User: The target is the bacterial CRISPR-associated endoribonuclease Cas2: MTTYVLYDIPNDAIRTRVAEVCKDYGLQRVQFSAFLGTLTRNKREELYLRIGDVLGDASGKILIQPVCDKDLRTCLTIDNPLDEDDPSDDRTVDAAGH

The starting binder is a nanobody: QVQLVESGGGLVQPGGSLRLSCAASGRGAPLSNFLFLAWFRQAPGQGLEAVATILVVFGSTYYADSVKGRFTISRDNSKNTLYLQMNSLRAEDTAVYYCAAWDKVSGSYAYWGQGTLVTVSS

Predicted starting complex, target first:
């Protein structure tokens, strides 16, 4: 399944290490702090654990966004009430259910 | 479909400032729906250059070295508008400026405005 890996990691060394892990999984860089490729569900979950270990306690944000053709138009969000932004589907991204 | 329209270009003296706007409209056009929003520019006889980019989900910003410290990309979700604040303008900043939005399906900048001309001259 097509998968984006998006991150914002202030520490240069850790950010570089996360990028190398993404490349090890066959993902290609498409923008600053963004990788894209095809991953199975198991590889996506493995990647999640591995980059979580690399980040450790350091500051940073990481999103693994699988993309399904049927769902792309809505990009659904589980909406807990938000203060400023319209609802986004950051927590409901689950390629396994698709 | 998604429509992007730039405005705010014009003639300005070196050292001056301009603010460009990019209004998004149409089906699927809330700026929060895109992974990246960016400003590109093309000077006469040159290729396209990415000037400033937002990774929307985190709000992270990225700039070309030639504009760091002088240009600021931002957005206002309530107005569905992307901005480029350009300060300390130089003659080499003369270009047509385009806003663009990343389409998740194609994996590229698929939505572009028609451009707004910025001329920096005495």
């Amino acid at each position: 399944m097509t998968t984006y890996v998006l991150y914002d990691i202030p520490n240069d060394a850790i950010r570089t290490r996360v990028a190398e892990v993404c490349k090890d999984y066959g993902l290609q860089r498409v923008q600053f702090s963004a990788f894209l490729g095809t991953l199975t569900r198991n590889k996506r979950e493995e990647l999640y654990l591995r980059i979580g270990d690399v980040l450790g306690d350091a500051s940073g944000k990481i999103l693994i966004q699988p993309v399904c053709d049927k769902d792309l138009r809505t990009c659904l969000t589980i909406d807990n009430p938000l203060d400023e932004d319209d609802p986004s589907d950051d927590r409901t991204v689950d390629a396994a259910g698709h | 479909q998604v429509q992007l329209v730039e405005s705010g270009g014009g003639l300005v003296q070196p050292g001056g400032s301009l603010r460009l706007s990019c209004a998004a409209s149409g089906r699927g056009a809330p700026l929060s729906n895109f992974l990246f929003l960016a400003w590109f520019r093309q000077a006469p006889g040159q290729g396209l250059e990415a000037v400033a980019t937002i990774l929307v989900v985190f709000g992270s910003t990225y700039y070309a070295d030639s504009v760091k410290g002088r240009f600021t990309i931002s957005r206002d979700n309530s107005k569905n508008t992307l901005y480029l604040q350009m300060n300390s303008l130089r003659a080499e900043d003369t270009a047509v400026y385009y806003c663009a939005a990343w389409d998740k399906v194609s994996g590229s900048y698929a939505y572009w405005g028609q451009g707004t001309l910025v001329t920096v001259s005495s």

How does it sit on the target, numbering each chain sequentially?

Reply: All structures and outcomes here are computed predictions, with no binding measurements behind them. The nanobody lies mainly across the target's strands. In CDR1, L35 rests on target Y4, and F36 on target Q31 and A34. CDR2 uses L55, V57, F58, S60 and Y62 to cover target L6 to D8, F32, and K61 to L63. In CDR3, W102, K104, V105 and Y109 reach target Y4, V30, Q31 and L72.

User: The first step is F to I at position 58. Does the binder gain or lose affinity?

Reply: It loses a great deal of predicted affinity. Binder F58 spans two target strands, touching L6, Y7, D8, K61, I62 and L63. Isoleucine probably cannot cover that breadth, and the variant has no reliable placement.

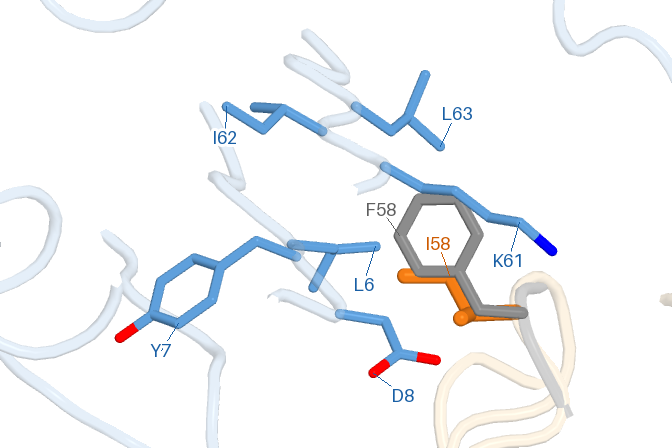
F to I at position 58, overlaid on the earlier pose, with the old side chain gray, the new orange, and target L6 to D8 and K61 to L63 blue. In every panel, a dashed line is a polar contact in that particular model; only those that persist from model to model count as bonds in the text.

User: Would V to Y at position 105 be a gain or a loss?

Reply: A large predicted loss. Binder V105 sits against L72 in a target helix. With tyrosine, no convincing complex forms, perhaps because the ring is too bulky there.

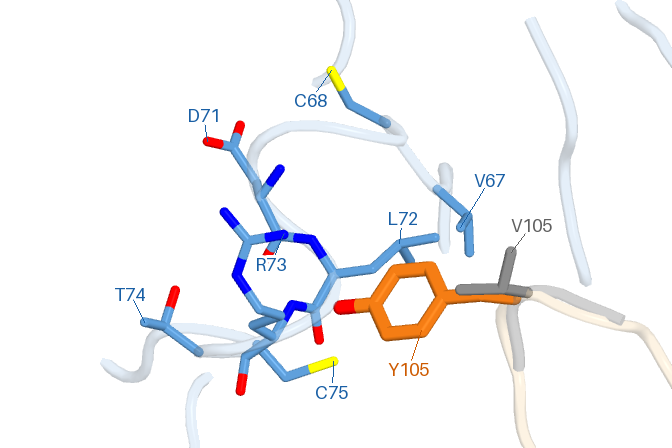
V to Y at position 105, overlaid on the earlier pose near target V67, D71 and L72.

User: With S to Y at position 60, is binding tighter or looser?

Reply: Much looser, as modelled. Binder S60 hydrogen-bonds to target D8. Tyrosine carries its hydroxyl much farther out, which may spoil that pairing, and the pose becomes uncertain.

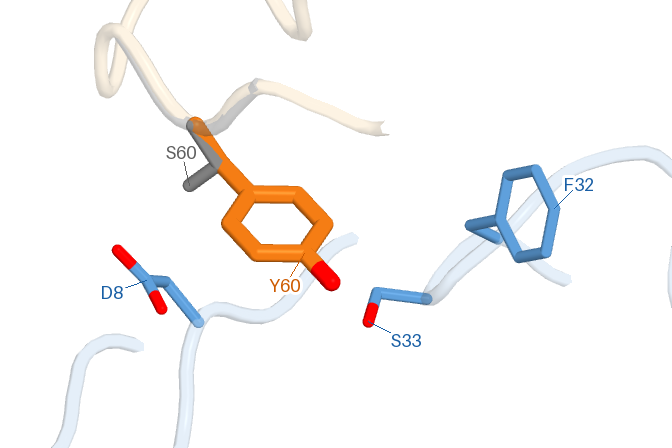
S to Y at position 60, overlaid on the earlier pose near target D8, F32 and S33.

User: Does K to W at position 104 raise or lower affinity?

Reply: It raises predicted affinity, making this the current lead. Tryptophan keeps lysine's backbone hydrogen bond and packing with target Y4, and adds target L6 and Q65. Binder L35 now touches target L6 too. The broad indole likely covers this partly hydrophobic surface better than a thin, charged chain.

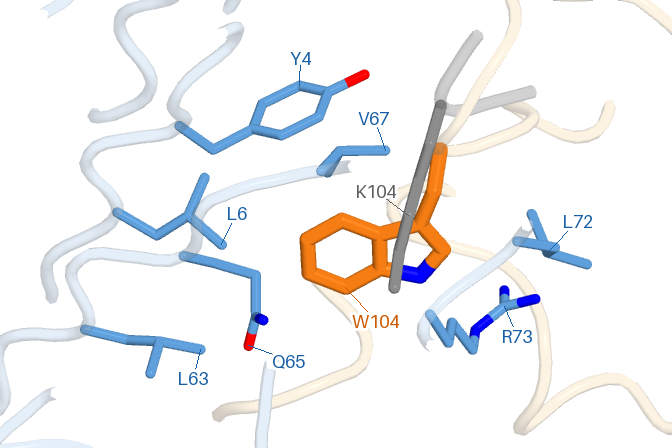
K to W at position 104, with target Y4, L6 and Q65.

User: Is V to W at position 57 a gain or a loss against that lead?

Reply: A predicted loss. Tryptophan retains valine's contact with target L63 and reaches target T77, while binder Y62 gains a hydrogen bond to target S33. These added contacts don't explain the decline, and V57 stays.

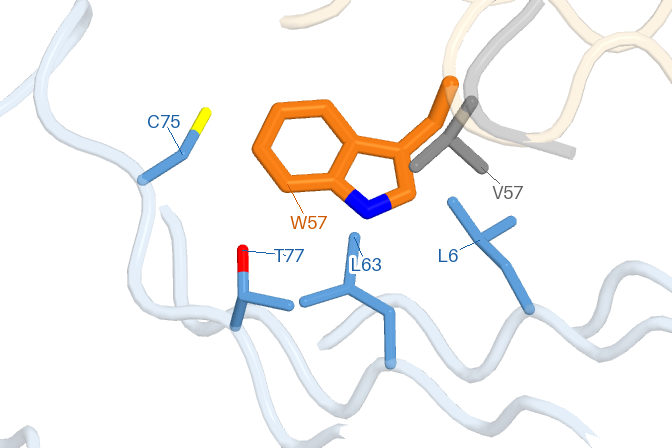
V to W at position 57, with target L63 and T77.

User: Does F to N at position 36 tighten or loosen binding?

Reply: It is predicted to loosen it greatly. Binder F36 lies against target Q31 and A34, whereas the variant finds no dependable pose. Small, polar asparagine presumably cannot replace the ring's packing surface.

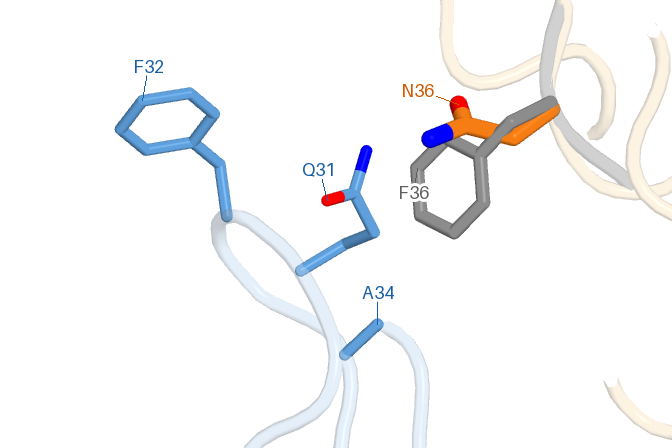
F to N at position 36, overlaid on the earlier pose near target Q31, F32 and A34.

User: Does affinity rise or fall with G to I at position 107?

Reply: Neither; computed affinity is about the same, so glycine stays. Binder G107 only grazes target Y4 and L36. Isoleucine makes fuller contact with that leucine, to no evident benefit.

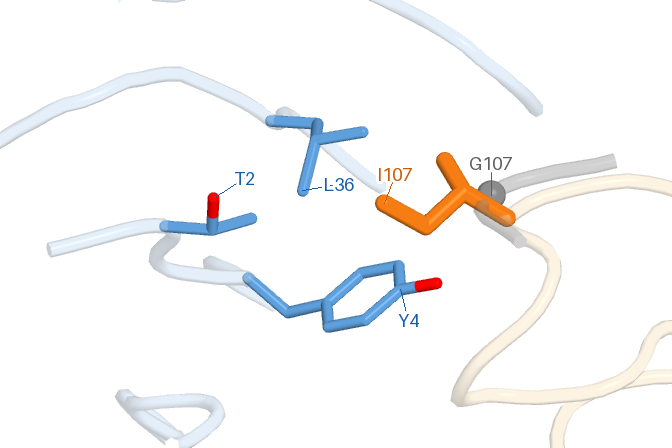
G to I at position 107, with target T2, Y4 and L36.

User: Would W to L at position 102 help or hurt binding?

Reply: It hurts predicted binding badly. Binder W102 hydrogen-bonds to target Y4 and leans on target V30 and Q31. Leucine has neither the donor nor the wide ring, which may be why the variant cannot be placed with confidence.

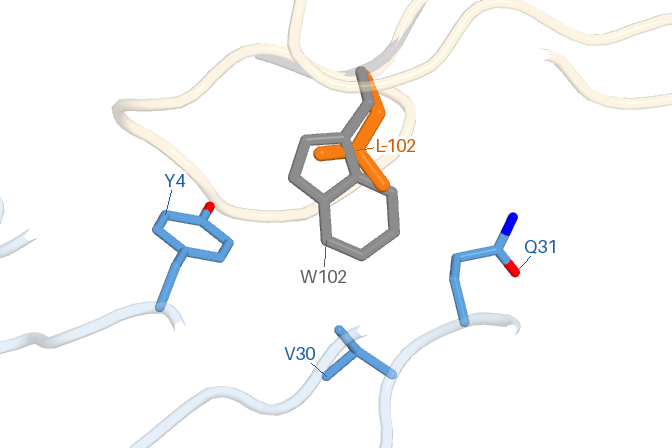
W to L at position 102, overlaid on the earlier pose near target Y4, V30 and Q31.

User: Does L to V at position 35 bind more tightly or more loosely than the current lead?

Reply: More tightly, by prediction, so V35 joins W104 in the current lead. Both side chains touch target Y4 and L6, so the contacts leave the gain unexplained. The shorter valine may simply fit more comfortably.

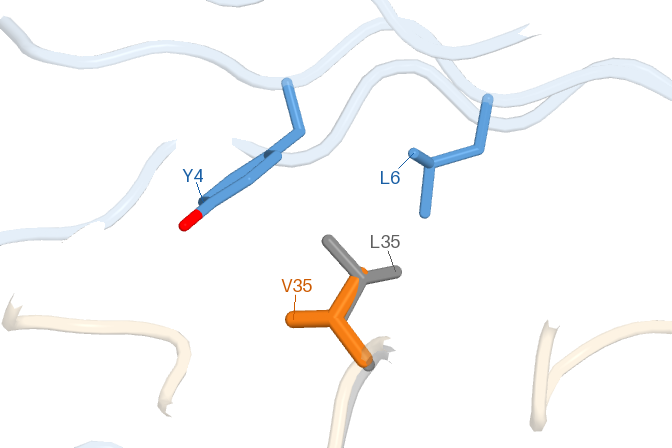
L to V at position 35, with target Y4 and L6 and the old binder overlaid on the new pose.

User: The next step is F to V at position 58. Is affinity gained or lost?

Reply: Predicted affinity falls steeply. Binder F58 bridges the target strands carrying L6 and L63, and valine yields no trustworthy pose. Like isoleucine, it suggests that hydrophobicity alone is insufficient here.

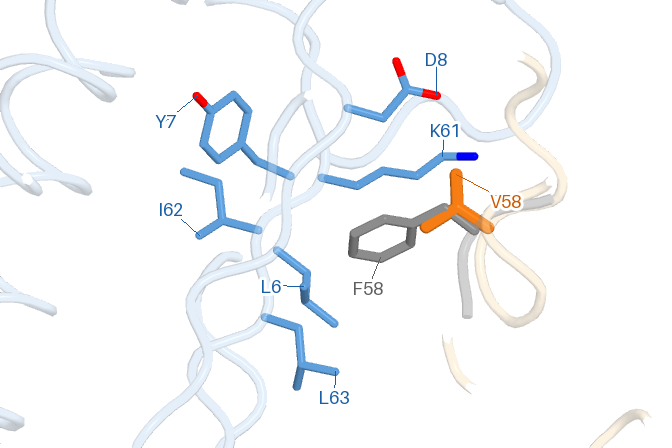
F to V at position 58, overlaid on the earlier pose near target L6 to D8 and K61 to L63.

User: Is N to S at position 33 a gain or a loss?

Reply: Neither one in the prediction, and the binder keeps N33. The pose shifts, but neither side chain makes lasting contact with the target, which probably explains the indifference.

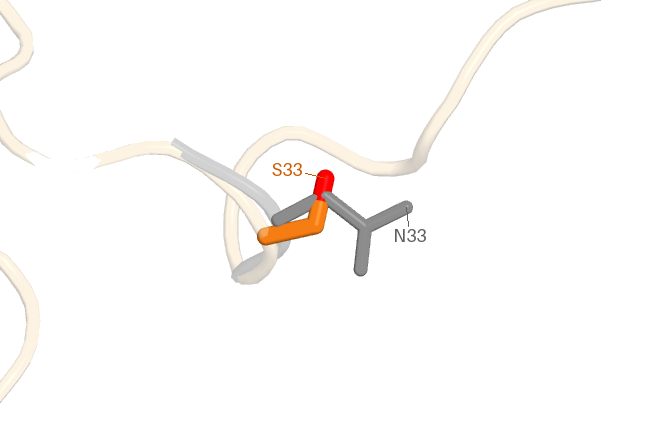
N to S at position 33, with the old binder overlaid on the new pose and no target residue close enough to draw.

User: Is binding tighter or looser with L to M at position 55?

Reply: Tighter, as computed, and M55 is carried into the current lead. Methionine preserves leucine's contact with target L6 and adds target S33. Its longer, flexible chain plausibly spans the two, though an accompanying shift in pose may also contribute.

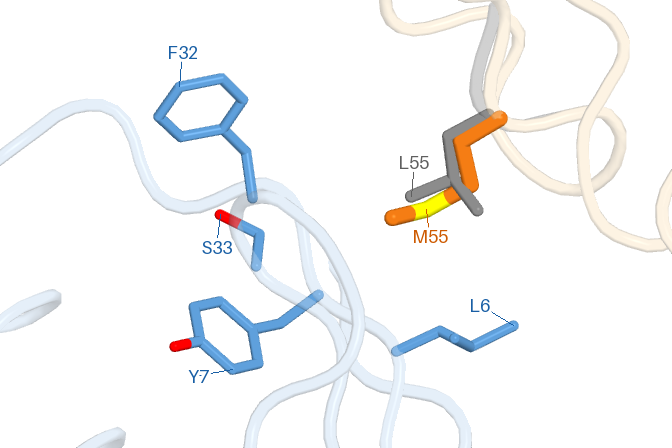
L to M at position 55, with target L6, Y7, F32 and S33.

User: Does the variant with W to N at position 102 gain or lose affinity?

Reply: It is expected to lose heavily. No credible complex emerges. Asparagine can donate a hydrogen bond, but is probably too short to link target Y4 with V30 and Q31 as tryptophan does.

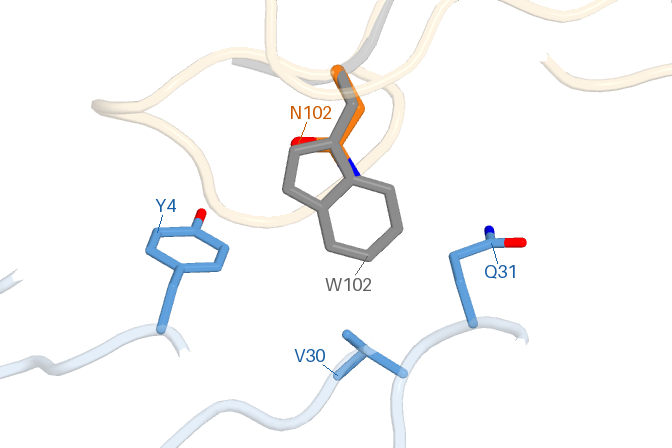
W to N at position 102, overlaid on the earlier pose near target Y4, V30 and Q31.

User: Would F to Q at position 58 be a gain or a loss?

Reply: A severe predicted loss. Glutamine offers a flexible polar chain where the ring meets target L6, I62 and L63, and the placement becomes unreliable. Together, the replacements here point to a need for a broad aromatic face.

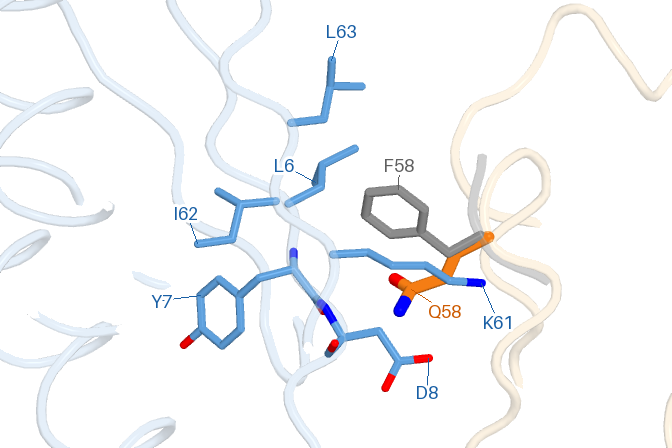
F to Q at position 58, overlaid on the earlier pose near target L6 to D8 and K61 to L63.

User: Does W to E at position 104 strengthen or weaken binding?

Reply: Modelled binding is far weaker. The indole covering target Y4, L6 and Q65 is gone, and no clear pose remains. Glutamate likely offers too little packing surface, and its charge is costly to bury.

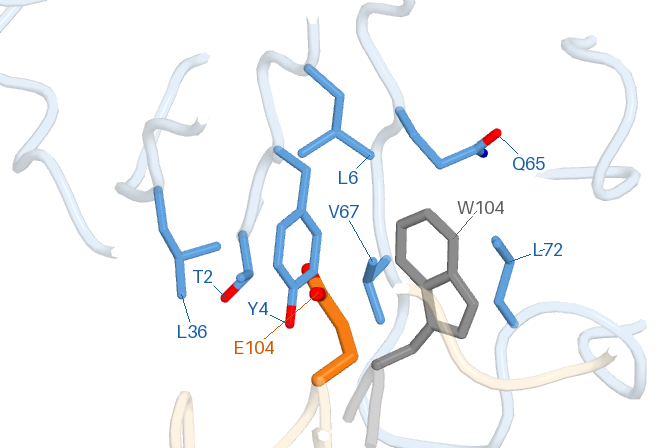
W to E at position 104, overlaid on the earlier pose near target Y4, L6 and Q65.

User: Does W to Y at position 102 raise or lower affinity?

Reply: It lowers predicted affinity sharply. Tryptophan's hydrogen bond to target Y4 and contacts with target V30 and Q31 give way to a faint brush with target Q28. The binder shifts, and its V35 loses target Y4. Aromatic character alone appears inadequate without the indole's shape and donor position.

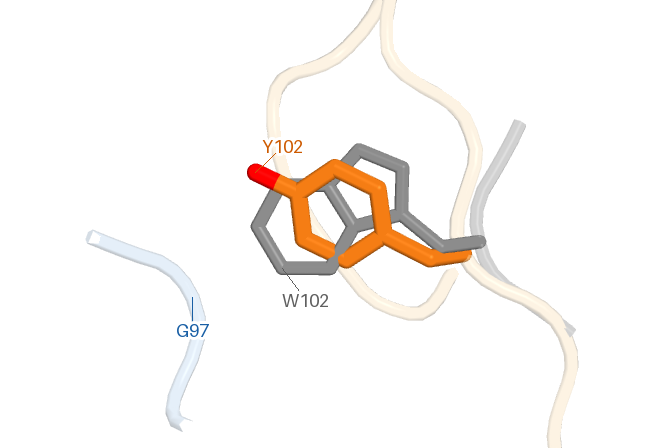
W to Y at position 102, with target G97 and the old binder overlaid on the new pose.

User: Is Y to L at position 109 a gain or a loss?

Reply: A major loss is predicted. Binder Y109 hydrogen-bonds to target Q31, which leucine's side chain cannot do. The variant's pose is unresolved, suggesting that the bond, the ring or both matter.

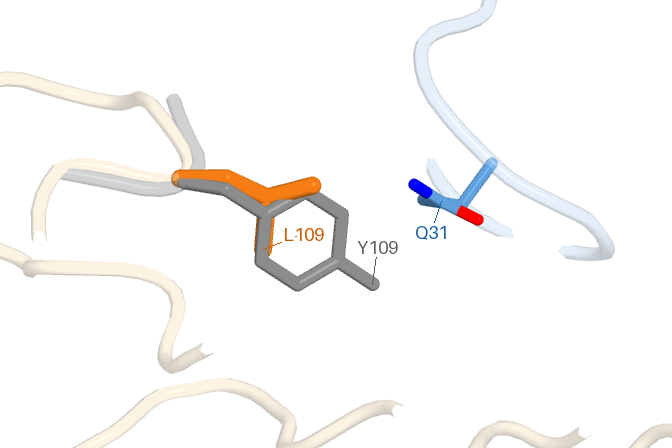
Y to L at position 109, overlaid on the earlier pose near target Q31.

User: With G to P at position 107, is binding tighter or looser?

Reply: Neither; it is predicted to bind about as well, so G107 remains. Proline settles against target L36, which glycine only skims. As with isoleucine, that contact seems to add little.

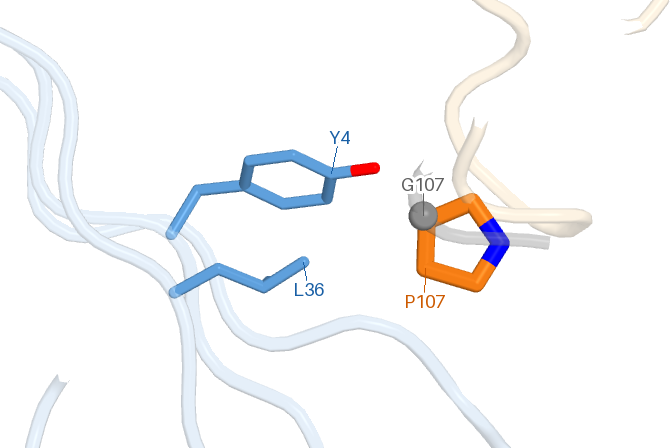
G to P at position 107, with target Y4 and L36.

User: Which design comes out best overall?

Reply: The one combining K to W at position 104, L to V at position 35 and L to M at position 55: QVQLVESGGGLVQPGGSLRLSCAASGRGAPLSNFVFLAWFRQAPGQGLEAVATIMVVFGSTYYADSVKGRFTISRDNSKNTLYLQMNSLRAEDTAVYYCAAWDWVSGSYAYWGQGTLVTVSS

It is predicted to bind far better than the starting design, although confidence in its interface is only moderate.

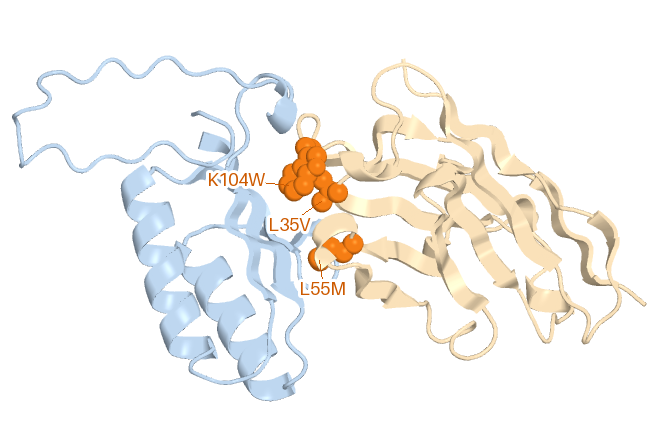
The final complex, with the target pale blue, the binder pale orange, and the edited side chains V35, M55 and W104 as orange spheres.

User: What does this target want from a binder?

Reply: The predictions favor broad aromatic side chains laid over its strands: binder F58 across target L6 to D8 and K61 to L63, W104 over target Y4, L6 and Q65, and F36 against target Q31 and A34. They also favor keeping the hydrogen bonds from binder W102, Y109 and S60 to target Y4, Q31 and D8, respectively. Around target L6, they prefer a compact valine at binder position 35 and a flexible methionine at 55.

They argue against replacing the binder's rings with smaller or polar side chains, and even against tyrosine at 102. Bulky aromatics fare poorly at binder positions 57, 60 and 105, while the edits tried at 33 and 107 make little difference. Extra contacts alone do not ensure better predicted binding.